# Reshaping a minibinder against a tail fiber assembly protein

The starting design is a 64-residue minibinder with two helices joined by a loop, set against a mostly helical site on a tail fiber assembly protein from Pseudomonadota. All structures and outcomes here are computational predictions, untested by experiment.

Target sequence: MPDDFDGEPGKARYDGSQWVPYADLGAAKANNQATRDTLLVVAALRIAPLQDASDLGTATDADVATLKAWKQYRVAVSRVDLSSTDIMWPIPPA

Starting binder: SEAMIEALEALIADVKEELKKAKKGGKSKGSKGDSGLSVAELRKPIPNLRRLKNQMKKNLEKQQ

This is the structural model for those sequences.
């Protein structure tokens, strides 16, 4: 059963532009999307209290630095190319 | 890398702690922890974080 369009030729380009592996690529993309969504949730959990401390004027210098690091992390995660075969997930701040 | 694995372990522990707070039935009133997320919302990240951690451990083992 061939795919009805070549919306996934990038996945096949590494393998010579074949139509056959569409189902395997779809499962990998779904797993990667779940991973990205999970990392976004975790970043939001870490950001929320630091943002509250900043908003209340009680954030320490360390809080401000950690907040910036988690916001940069969340942006990097949001920009990950889910169709890539070699995703390099950003490392969460400590 | 080892740093990524350690970071993921810390995140899993944090989510589990928030889940425990949300499930606490004694003096705790309501079903949500400090994050405002429900028990169901806090359970979703854990298997995905474990999957990512396991993938990183496999990658590290291949580098040896």
């Amino acid at each position: 059963m061939p795919d009805d369009f070549d919306g996934e030729p990038g996945k096949a380009r590494y393998d010579g532009s074949q139509w056959v592996p569409y189902a395997d690529l779809g499962a990998a993309k779904a797993n990667n999307q779940a991973t990205r969504d999970t990392l976004l949730v975790v970043a939001a959990l870490r950001i929320a209290p630091l943002q509250d401390a900043s908003d209340l004027g009680t954030a320490t210098d360390a809080d401000v630095a950690t907040l910036k690091a988690w916001k940069q992390y969340r942006v990097a995660v949001s920009r990950v190319d889910l169709s890539s075969t070699d995703i390099m997930w950003p490392i969460p701040p400590a | 890398s080892e740093a990524m694995i350690e970071a993921l372990e810390a995140l899993i522990a944090d989510v589990k702690e928030e889940l425990k707070k949300a499930k606490k039935g004694g003096k705790s009133k309501g079903s949500k922890g400090d994050s405002g997320l429900s028990v169901a919302e806090l359970r979703k990240p854990i298997p995905n974080l474990r999957r990512l951690k396991n993938q990183m451990k496999k990658n590290l083992e291949k580098q040896q």

On the binder's first helix, Met4 rests on the target's Ile91 and Pro92, Ala7 on Pro92, and Leu11 on Val42, Trp70 and Pro92, while Asp14 forms a salt bridge with Arg46. The binder's loop lays Leu37 against target Leu45. From the second helix, Asn48 hydrogen-bonds to target Thr38, Leu49 packs against Thr38 and Val42, and Leu52 meets Thr35, Leu39 and Trp89.

Each step makes substitutions in the running best binder, initially this one, and is compared with it.

## 1. What do Leu11Asp and Glu18His do?

Leu11 lies against the target's Val42, Trp70 and Pro92, while Glu18 has no steady partner. The pair is computed to be unfavorable, and no reliable pose emerges. Lost leucine packing could contribute, but the histidine's effect cannot be separated from it.

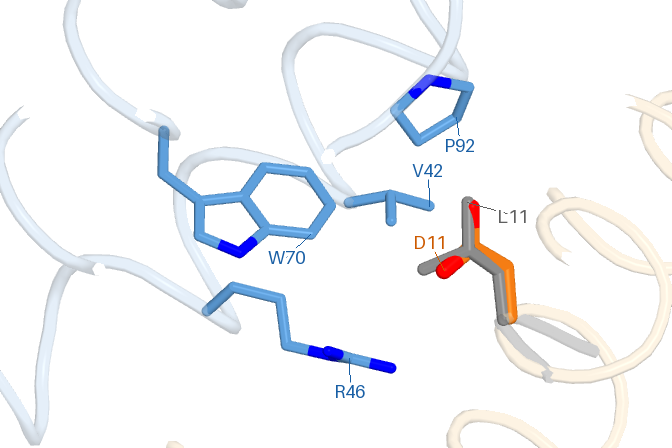
Leu11Asp overlaid on the earlier pose near target Val42, Arg46, Trp70 and Pro92, with the old side chain gray, the new one orange and target residues blue. Each close-up shows one of several predicted models, with close polar atoms joined by dashes; the description keeps to bonds found in a majority of the models.

## 2. How do Asp14Glu and Leu42Lys fare?

Asp14 pairs with target Arg46, and the binder's Leu42 grazes target Leu45. Changing both is expected to hurt. Glu14 keeps the salt bridge and Lys42 still grazes Leu45. Binder Pro45 gains target Val42, but binder Leu52 loses Trp89, so the second helix may sit less well.

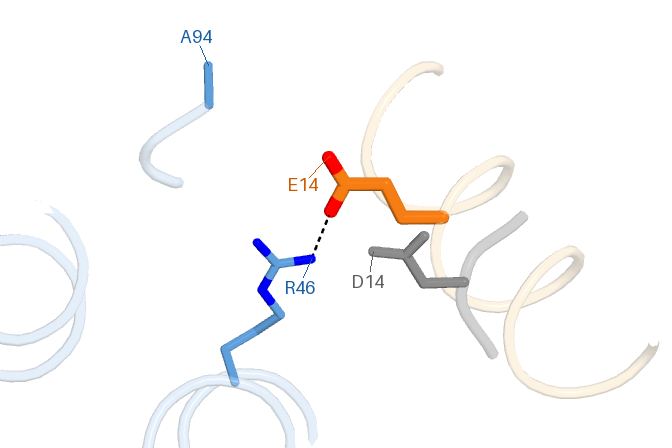
Asp14Glu with target Arg46 and Ala94.

## 3. What about Asp14Glu with Ser35Asn?

The same acid is lengthened, now alongside a change to loop residue Ser35, which brushes target Leu45. This combination is predicted to be tolerated, with no real gain, so the starting design stays. Glu14 packs and pairs with Arg46, and Asn35 skims target Ala48. That makes Leu42Lys the likelier liability in step 2.

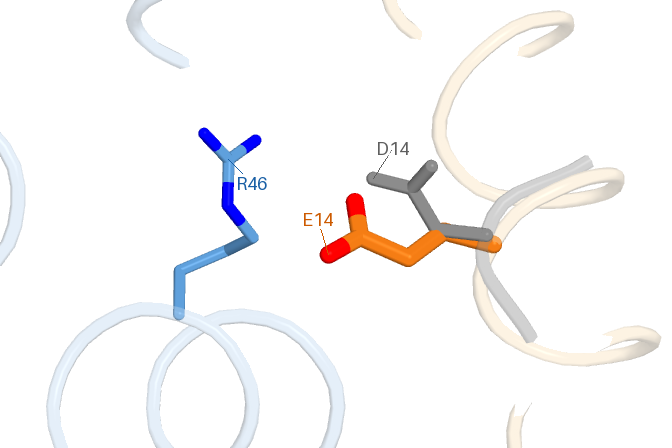
Asp14Glu beside target Arg46.

## 4. What follows from Leu11Ala and Leu49Phe?

Both leucines touch target Val42, with Leu11 also reaching Trp70 and Pro92, and Leu49 reaching Thr38. The substitutions are predicted to be severely damaging, leaving the binder without a dependable placement. Alanine may leave a gap, phenylalanine may crowd the target's helix, or both.

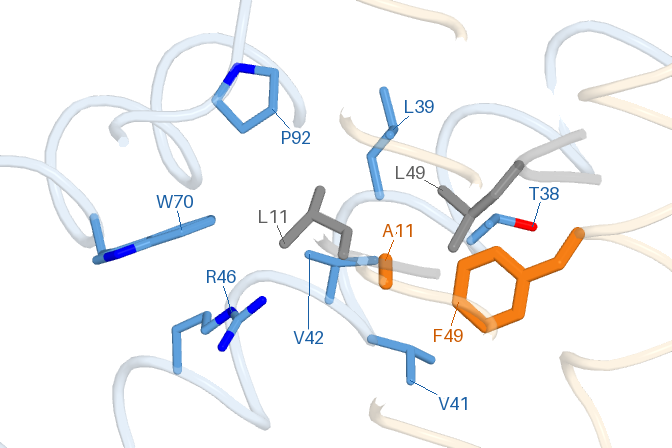
Leu11Ala and Leu49Phe amid target Thr38, Leu39, Val41, Val42, Arg46, Trp70 and Pro92.

## 5. Where do Glu41Thr and Pro45Ala lead?

On the binder's second helix, Glu41 makes no lasting contact, and Pro45 lightly touches target Thr38 and Val41. The change is computed to be favorable, and this becomes the running best. Thr41 now packs on Val41, while Ala45 only brushes Thr38. Threonine's methyl group plausibly suits the valine, and removing a proline may steady the helix, though neither substitution is tested alone.

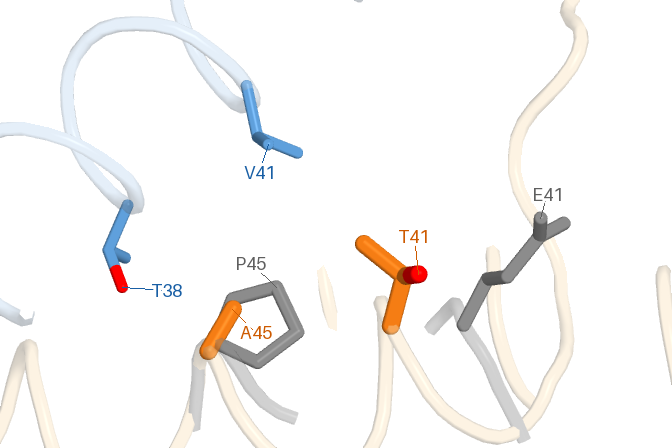
Pro45Ala and Glu41Thr with target Thr38 and Val41.

## 6. What happens with Arg51Tyr and Leu52Arg?

Arg51 leans on target Asn31, and Leu52 nestles among Thr35, Leu39 and Trp89. Replacing them is expected to hurt badly, and no convincing pose is found. A charge in that largely nonpolar patch is a plausible cause, although the tyrosine may share responsibility.

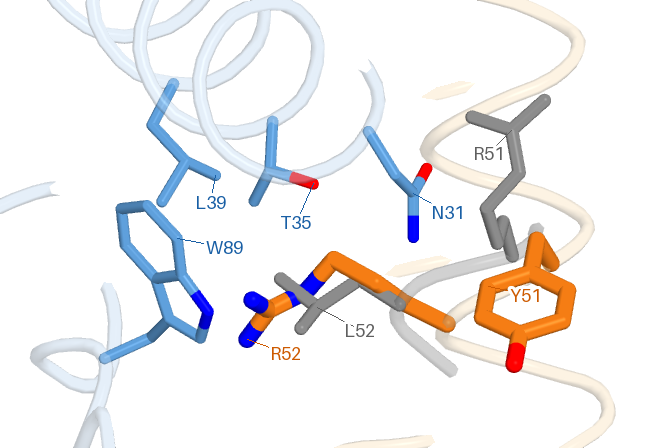
Leu52Arg and Arg51Tyr near target Asn31, Thr35, Leu39 and Trp89.

## 7. How do Leu11Phe and Asn48Ser play out?

Leu11 covers target Val42, Trp70 and Pro92, while Asn48 packs on Ala34 and Thr38 and hydrogen-bonds to the latter. The result is computed to be unfavorable. Phe11 adds Leu39 to its partners and binder Ala45 settles on Thr38, but Ser48 lacks the hydrogen bond. The binder's Met4, Thr41 and Leu52 also lose Ile91, Val41 and Leu39 respectively, so the ring may be displacing useful packing.

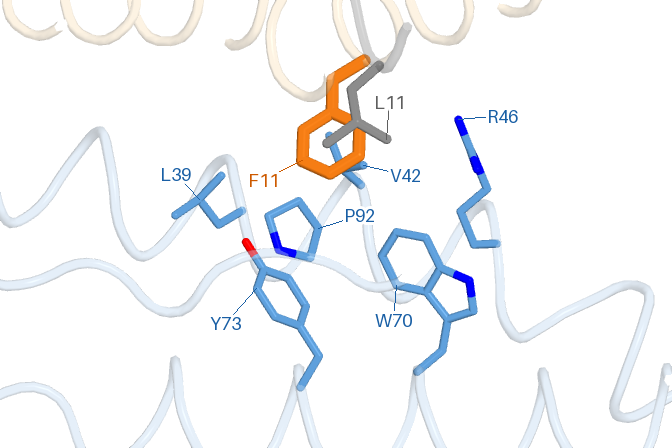
Leu11Phe among target Leu39, Val42, Arg46, Trp70, Tyr73 and Pro92.

## 8. What comes of Thr41Ser and Leu52Tyr?

Thr41 sits on target Val41, and Leu52 on Thr35, Leu39 and Trp89. These substitutions are predicted to be damaging. Ser41 scarcely reaches the valine and Tyr52 misses Leu39, although binder Leu37 picks up Ala44. The missing methyl group and the flat ring may each loosen the nonpolar fit.

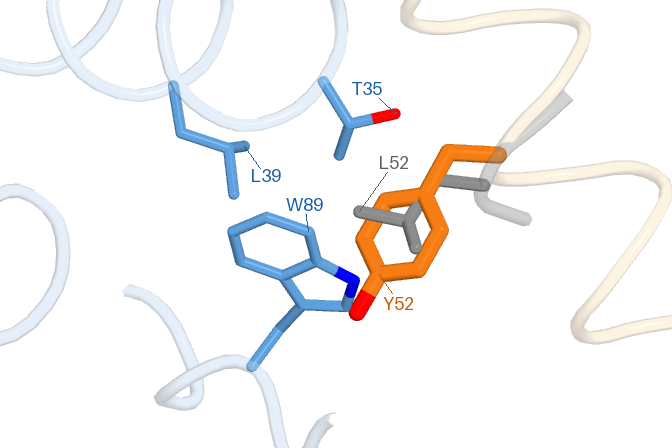
Leu52Tyr with target Thr35, Leu39 and Trp89.

## 9. What do Leu11Tyr and Asp14Tyr bring?

Leu11 packs against target Val42, Trp70 and Pro92, and Asp14 pairs with Arg46. The double tyrosine is computed to be strongly unfavorable, with no trustworthy pose. Two large rings a helical turn apart may be more than this surface can accommodate.

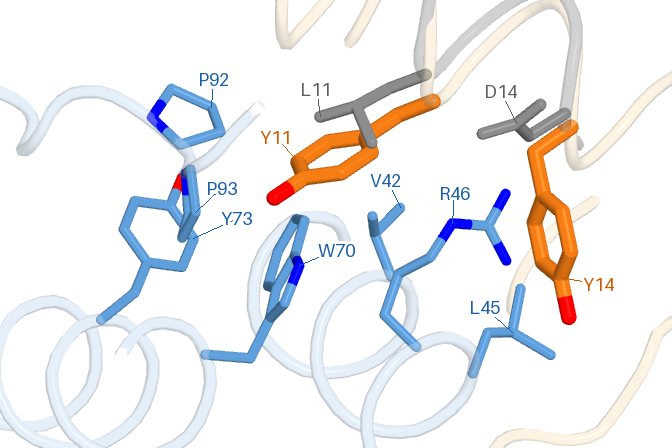
Leu11Tyr and Asp14Tyr overlaid on the earlier pose, with target Val42, Leu45, Arg46, Trp70, Tyr73, Pro92 and Pro93.

## 10. Do Asp14Glu and Lys62Arg matter?

Asp14 packs and pairs with target Arg46, whereas Lys62 has no steady target contact. Both changes together are predicted to be tolerated, and the running best stands. Glu14 only grazes Arg46 and Arg62 finds no partner, suggesting that this particular salt bridge is dispensable.

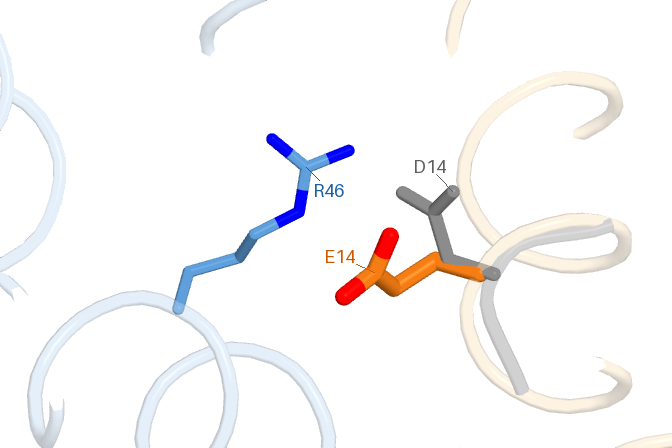
Asp14Glu next to target Arg46.

## 11. And Leu11Asp with Lys62Arg?

Leu11 still rests on target Val42, Trp70 and Pro92, and Lys62 remains unengaged. This pairing is predicted to be advantageous and is carried forward.

The pose shifts, with Asp11 keeping Val42 and forming a salt bridge to Arg46. Binder Leu37 gains Ala44, Ala45 gains Val41, and Arg51 hydrogen-bonds to target Thr35. Meanwhile the binder's Met4, Ala7 and Thr41 lose Ile91, Pro92 and Val41 respectively.

Since Arg62 makes no steady contact, the new charge pair is the likelier explanation. Step 1 also included Leu11Asp, but with Glu18His and before Thr41 and Ala45, so its value appears to depend on context.

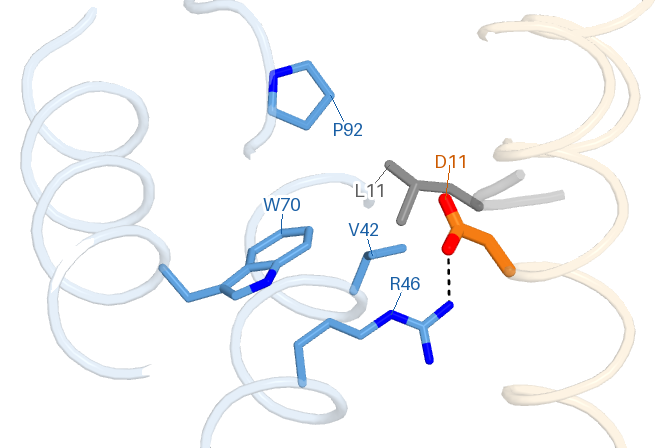
Leu11Asp with target Val42, Arg46, Trp70 and Pro92.

## 12. What is the effect of Asp14Phe and Ser35Val?

Asp14 forms a salt bridge with target Arg46, and Ser35 now packs on Leu45. The substitutions are expected to help, giving a new running best. Phe14 spreads across Val42, Leu45 and Arg46, while Val35 skims Ala44, Leu45 and Ala48. The binder's Met4, Ala7 and Thr41 recover their lost partners, as Glu18 leaves Leu45, Leu37 leaves Ala44 and Ala45 leaves Val41. With Asp11 available to pair with the arginine, position 14 may be better spent covering nonpolar surface.

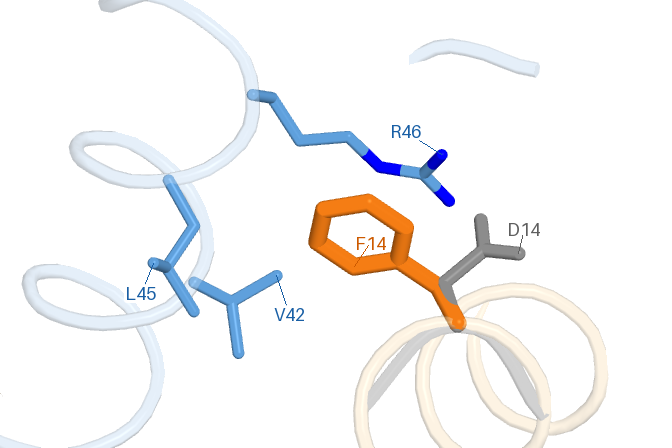
Asp14Phe with target Val42, Leu45 and Arg46, the old binder overlaid on the new pose.

## 13. How do Phe14Glu and Gly30Asp compare?

Phe14 spans target Val42, Leu45 and Arg46, and Gly30 in the loop touches nothing steadily. This variant is computed to be unfavorable. Glu14 pairs with Arg46 and retains Leu45 but misses Val42, and Asp30 has no partner. Binder Glu18 gains Leu45 while Leu37 loses Val41. A salt bridge here seems a poor exchange for the ring.

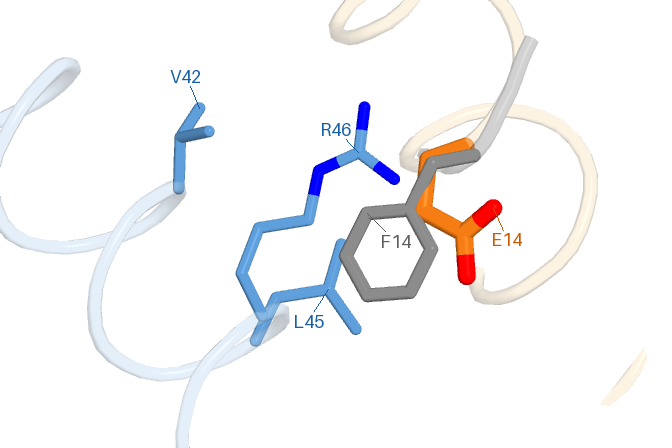
Phe14Glu beside target Val42, Leu45 and Arg46.

## 14. What do Phe14Asn and Ala45Ser change?

Phe14 covers target Val42, Leu45 and Arg46, and Ala45 just reaches Thr38. Swapping both is predicted to be highly damaging. In a shifted pose, Asn14 merely brushes Leu45. Ser45 packs on Thr38 and binder Glu18 on Leu45, but Met4, Ala7 and Thr41 lose target Ile91, Pro92 and Val41. Asparagine offers neither a ring nor a charge, which may explain much of the drop.

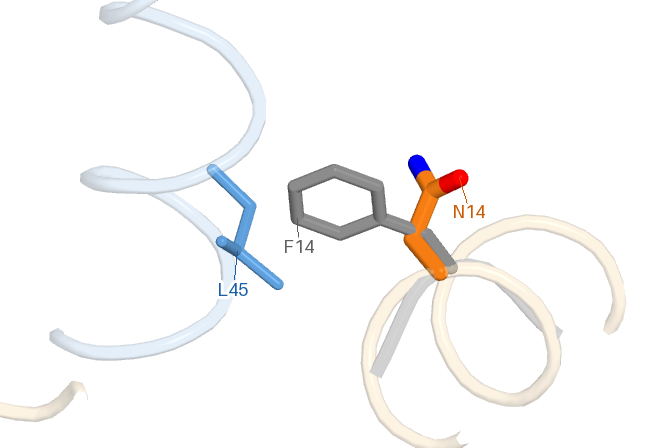
Phe14Asn near target Leu45, the old binder overlaid on the new pose.

## 15. Where do Ala10Ser and Phe14Glu leave the design?

Ala10 grazes target Arg46, which Phe14 covers along with Val42 and Leu45. The combination is expected to hurt. Ser10 hydrogen-bonds to Arg46, but Glu14 keeps only Leu45. The pose moves, bringing binder Val15 and Glu18 onto Leu45 and costing the same Met4, Ala7 and Thr41 contacts. Again, the ring seems to help hold the binder in register.

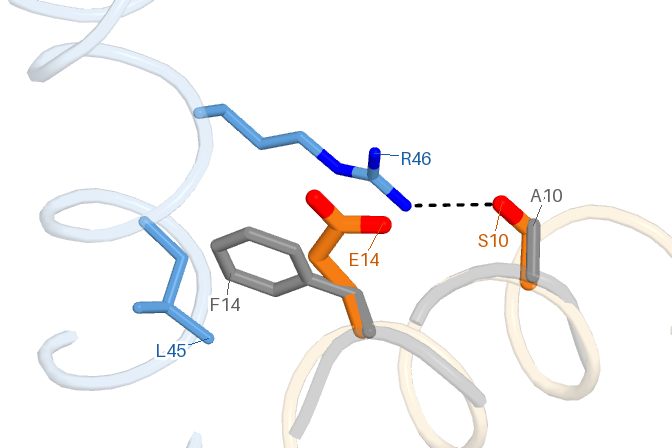
Phe14Glu and Ala10Ser with target Leu45 and Arg46, the old binder overlaid on the new pose.

## 16. What results from Met4Tyr and Leu49Thr?

Met4 lies along target Pro90, Ile91 and Pro92, and Leu49 presses on Thr38. The outcome is computed to be sharply unfavorable. Tyr4 packs on Trp89, Ile91 and Pro92 and hydrogen-bonds to the Trp89 backbone, and binder Leu8 gains Pro92. Thr49, however, hardly reaches Thr38 or Val42. Thinner packing there may matter, but the contacts do not explain so large a loss.

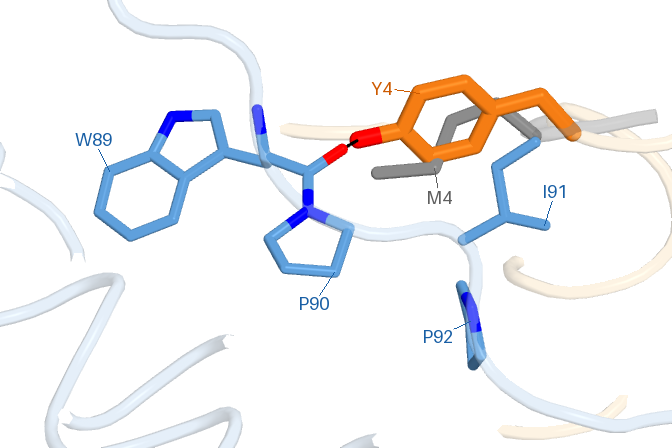
Met4Tyr with target Trp89, Pro90, Ile91 and Pro92.

## 17. What about Ala10Ser with Val35Asn?

Ala10 lightly touches target Arg46, as Val35 does Ala44, Leu45 and Ala48. These substitutions are predicted to be tolerated, leaving the running best in place. Ser10 hydrogen-bonds to Arg46 and Asn35 packs on Leu45. Both positions appear permissive, pointing to position 14 as the main influence in steps 12 and 15.

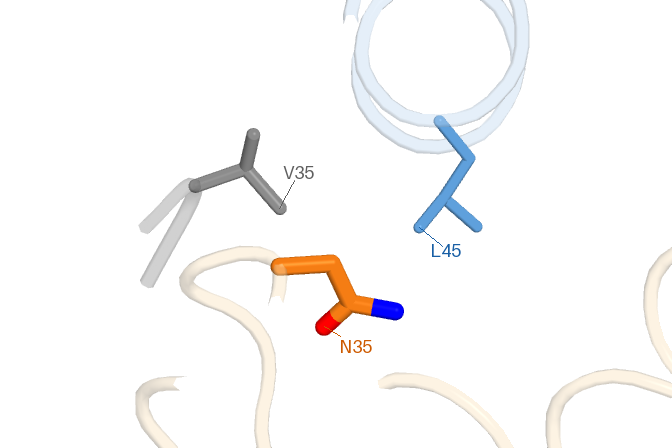
Val35Asn beside target Leu45, the old binder overlaid on the new pose.

## 18. How do Phe14Tyr and Val15Tyr turn out?

Phe14 rests on target Val42, Leu45 and Arg46, and its neighbor Val15 skims Val42. Two tyrosines here are expected to hurt severely, and the binder has no credible pose. Bulk at position 15 could crowd the interface, or the added hydroxyl at 14 could be poorly accommodated.

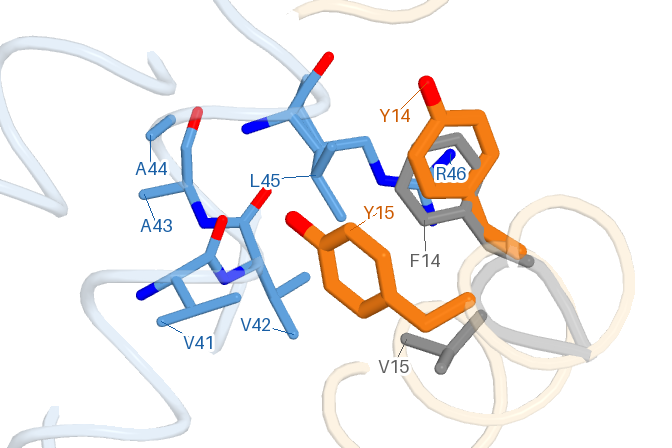
Phe14Tyr and Val15Tyr overlaid on the earlier pose, with target Val41, Val42, Ala43, Ala44, Leu45 and Arg46.

## What this target wants

The best design overall comes from step 12 and carries Leu11Asp, Asp14Phe, Ser35Val, Glu41Thr, Pro45Ala and Lys62Arg. It is computed to be far more favorable than the start, with a confidently predicted interface.

Final binder: SEAMIEALEADIAFVKEELKKAKKGGKSKGSKGDVGLSVATLRKAIPNLRRLKNQMKKNLERQQ

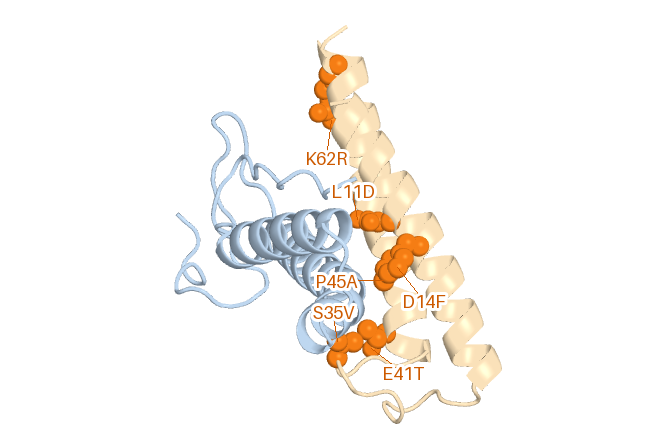
The final complex, with the target pale blue, the binder pale orange and side chains that differ from the start as orange spheres.

On the binder's first helix, the predictions favor Asp11 pairing with target Arg46, combined with Phe14 covering Val42, Leu45 and Arg46. Nonpolar Met4 and small Ala7 hold the target's Pro90 to Pro92 stretch.

Elsewhere they favor compact nonpolar packing, with binder Leu37 on target Val41 and Leu45, Thr41 on Val41, Leu49 on Thr38, and Leu52 among Thr35, Leu39 and Trp89. Binder Asn48 supplies a hydrogen bond to Thr38, and Arg51 rests on Asn31. Binder positions 10, 35 and 62 appear less demanding.

The predictions argue against trading Phe14 for a polar residue, placing aromatic rings at 11, and replacing Leu49 or Leu52, though each warning rests on paired substitutions. Extra hydrogen bonds do not guarantee a gain, and variants that add one while giving up nonpolar packing can still be predicted to fare worse.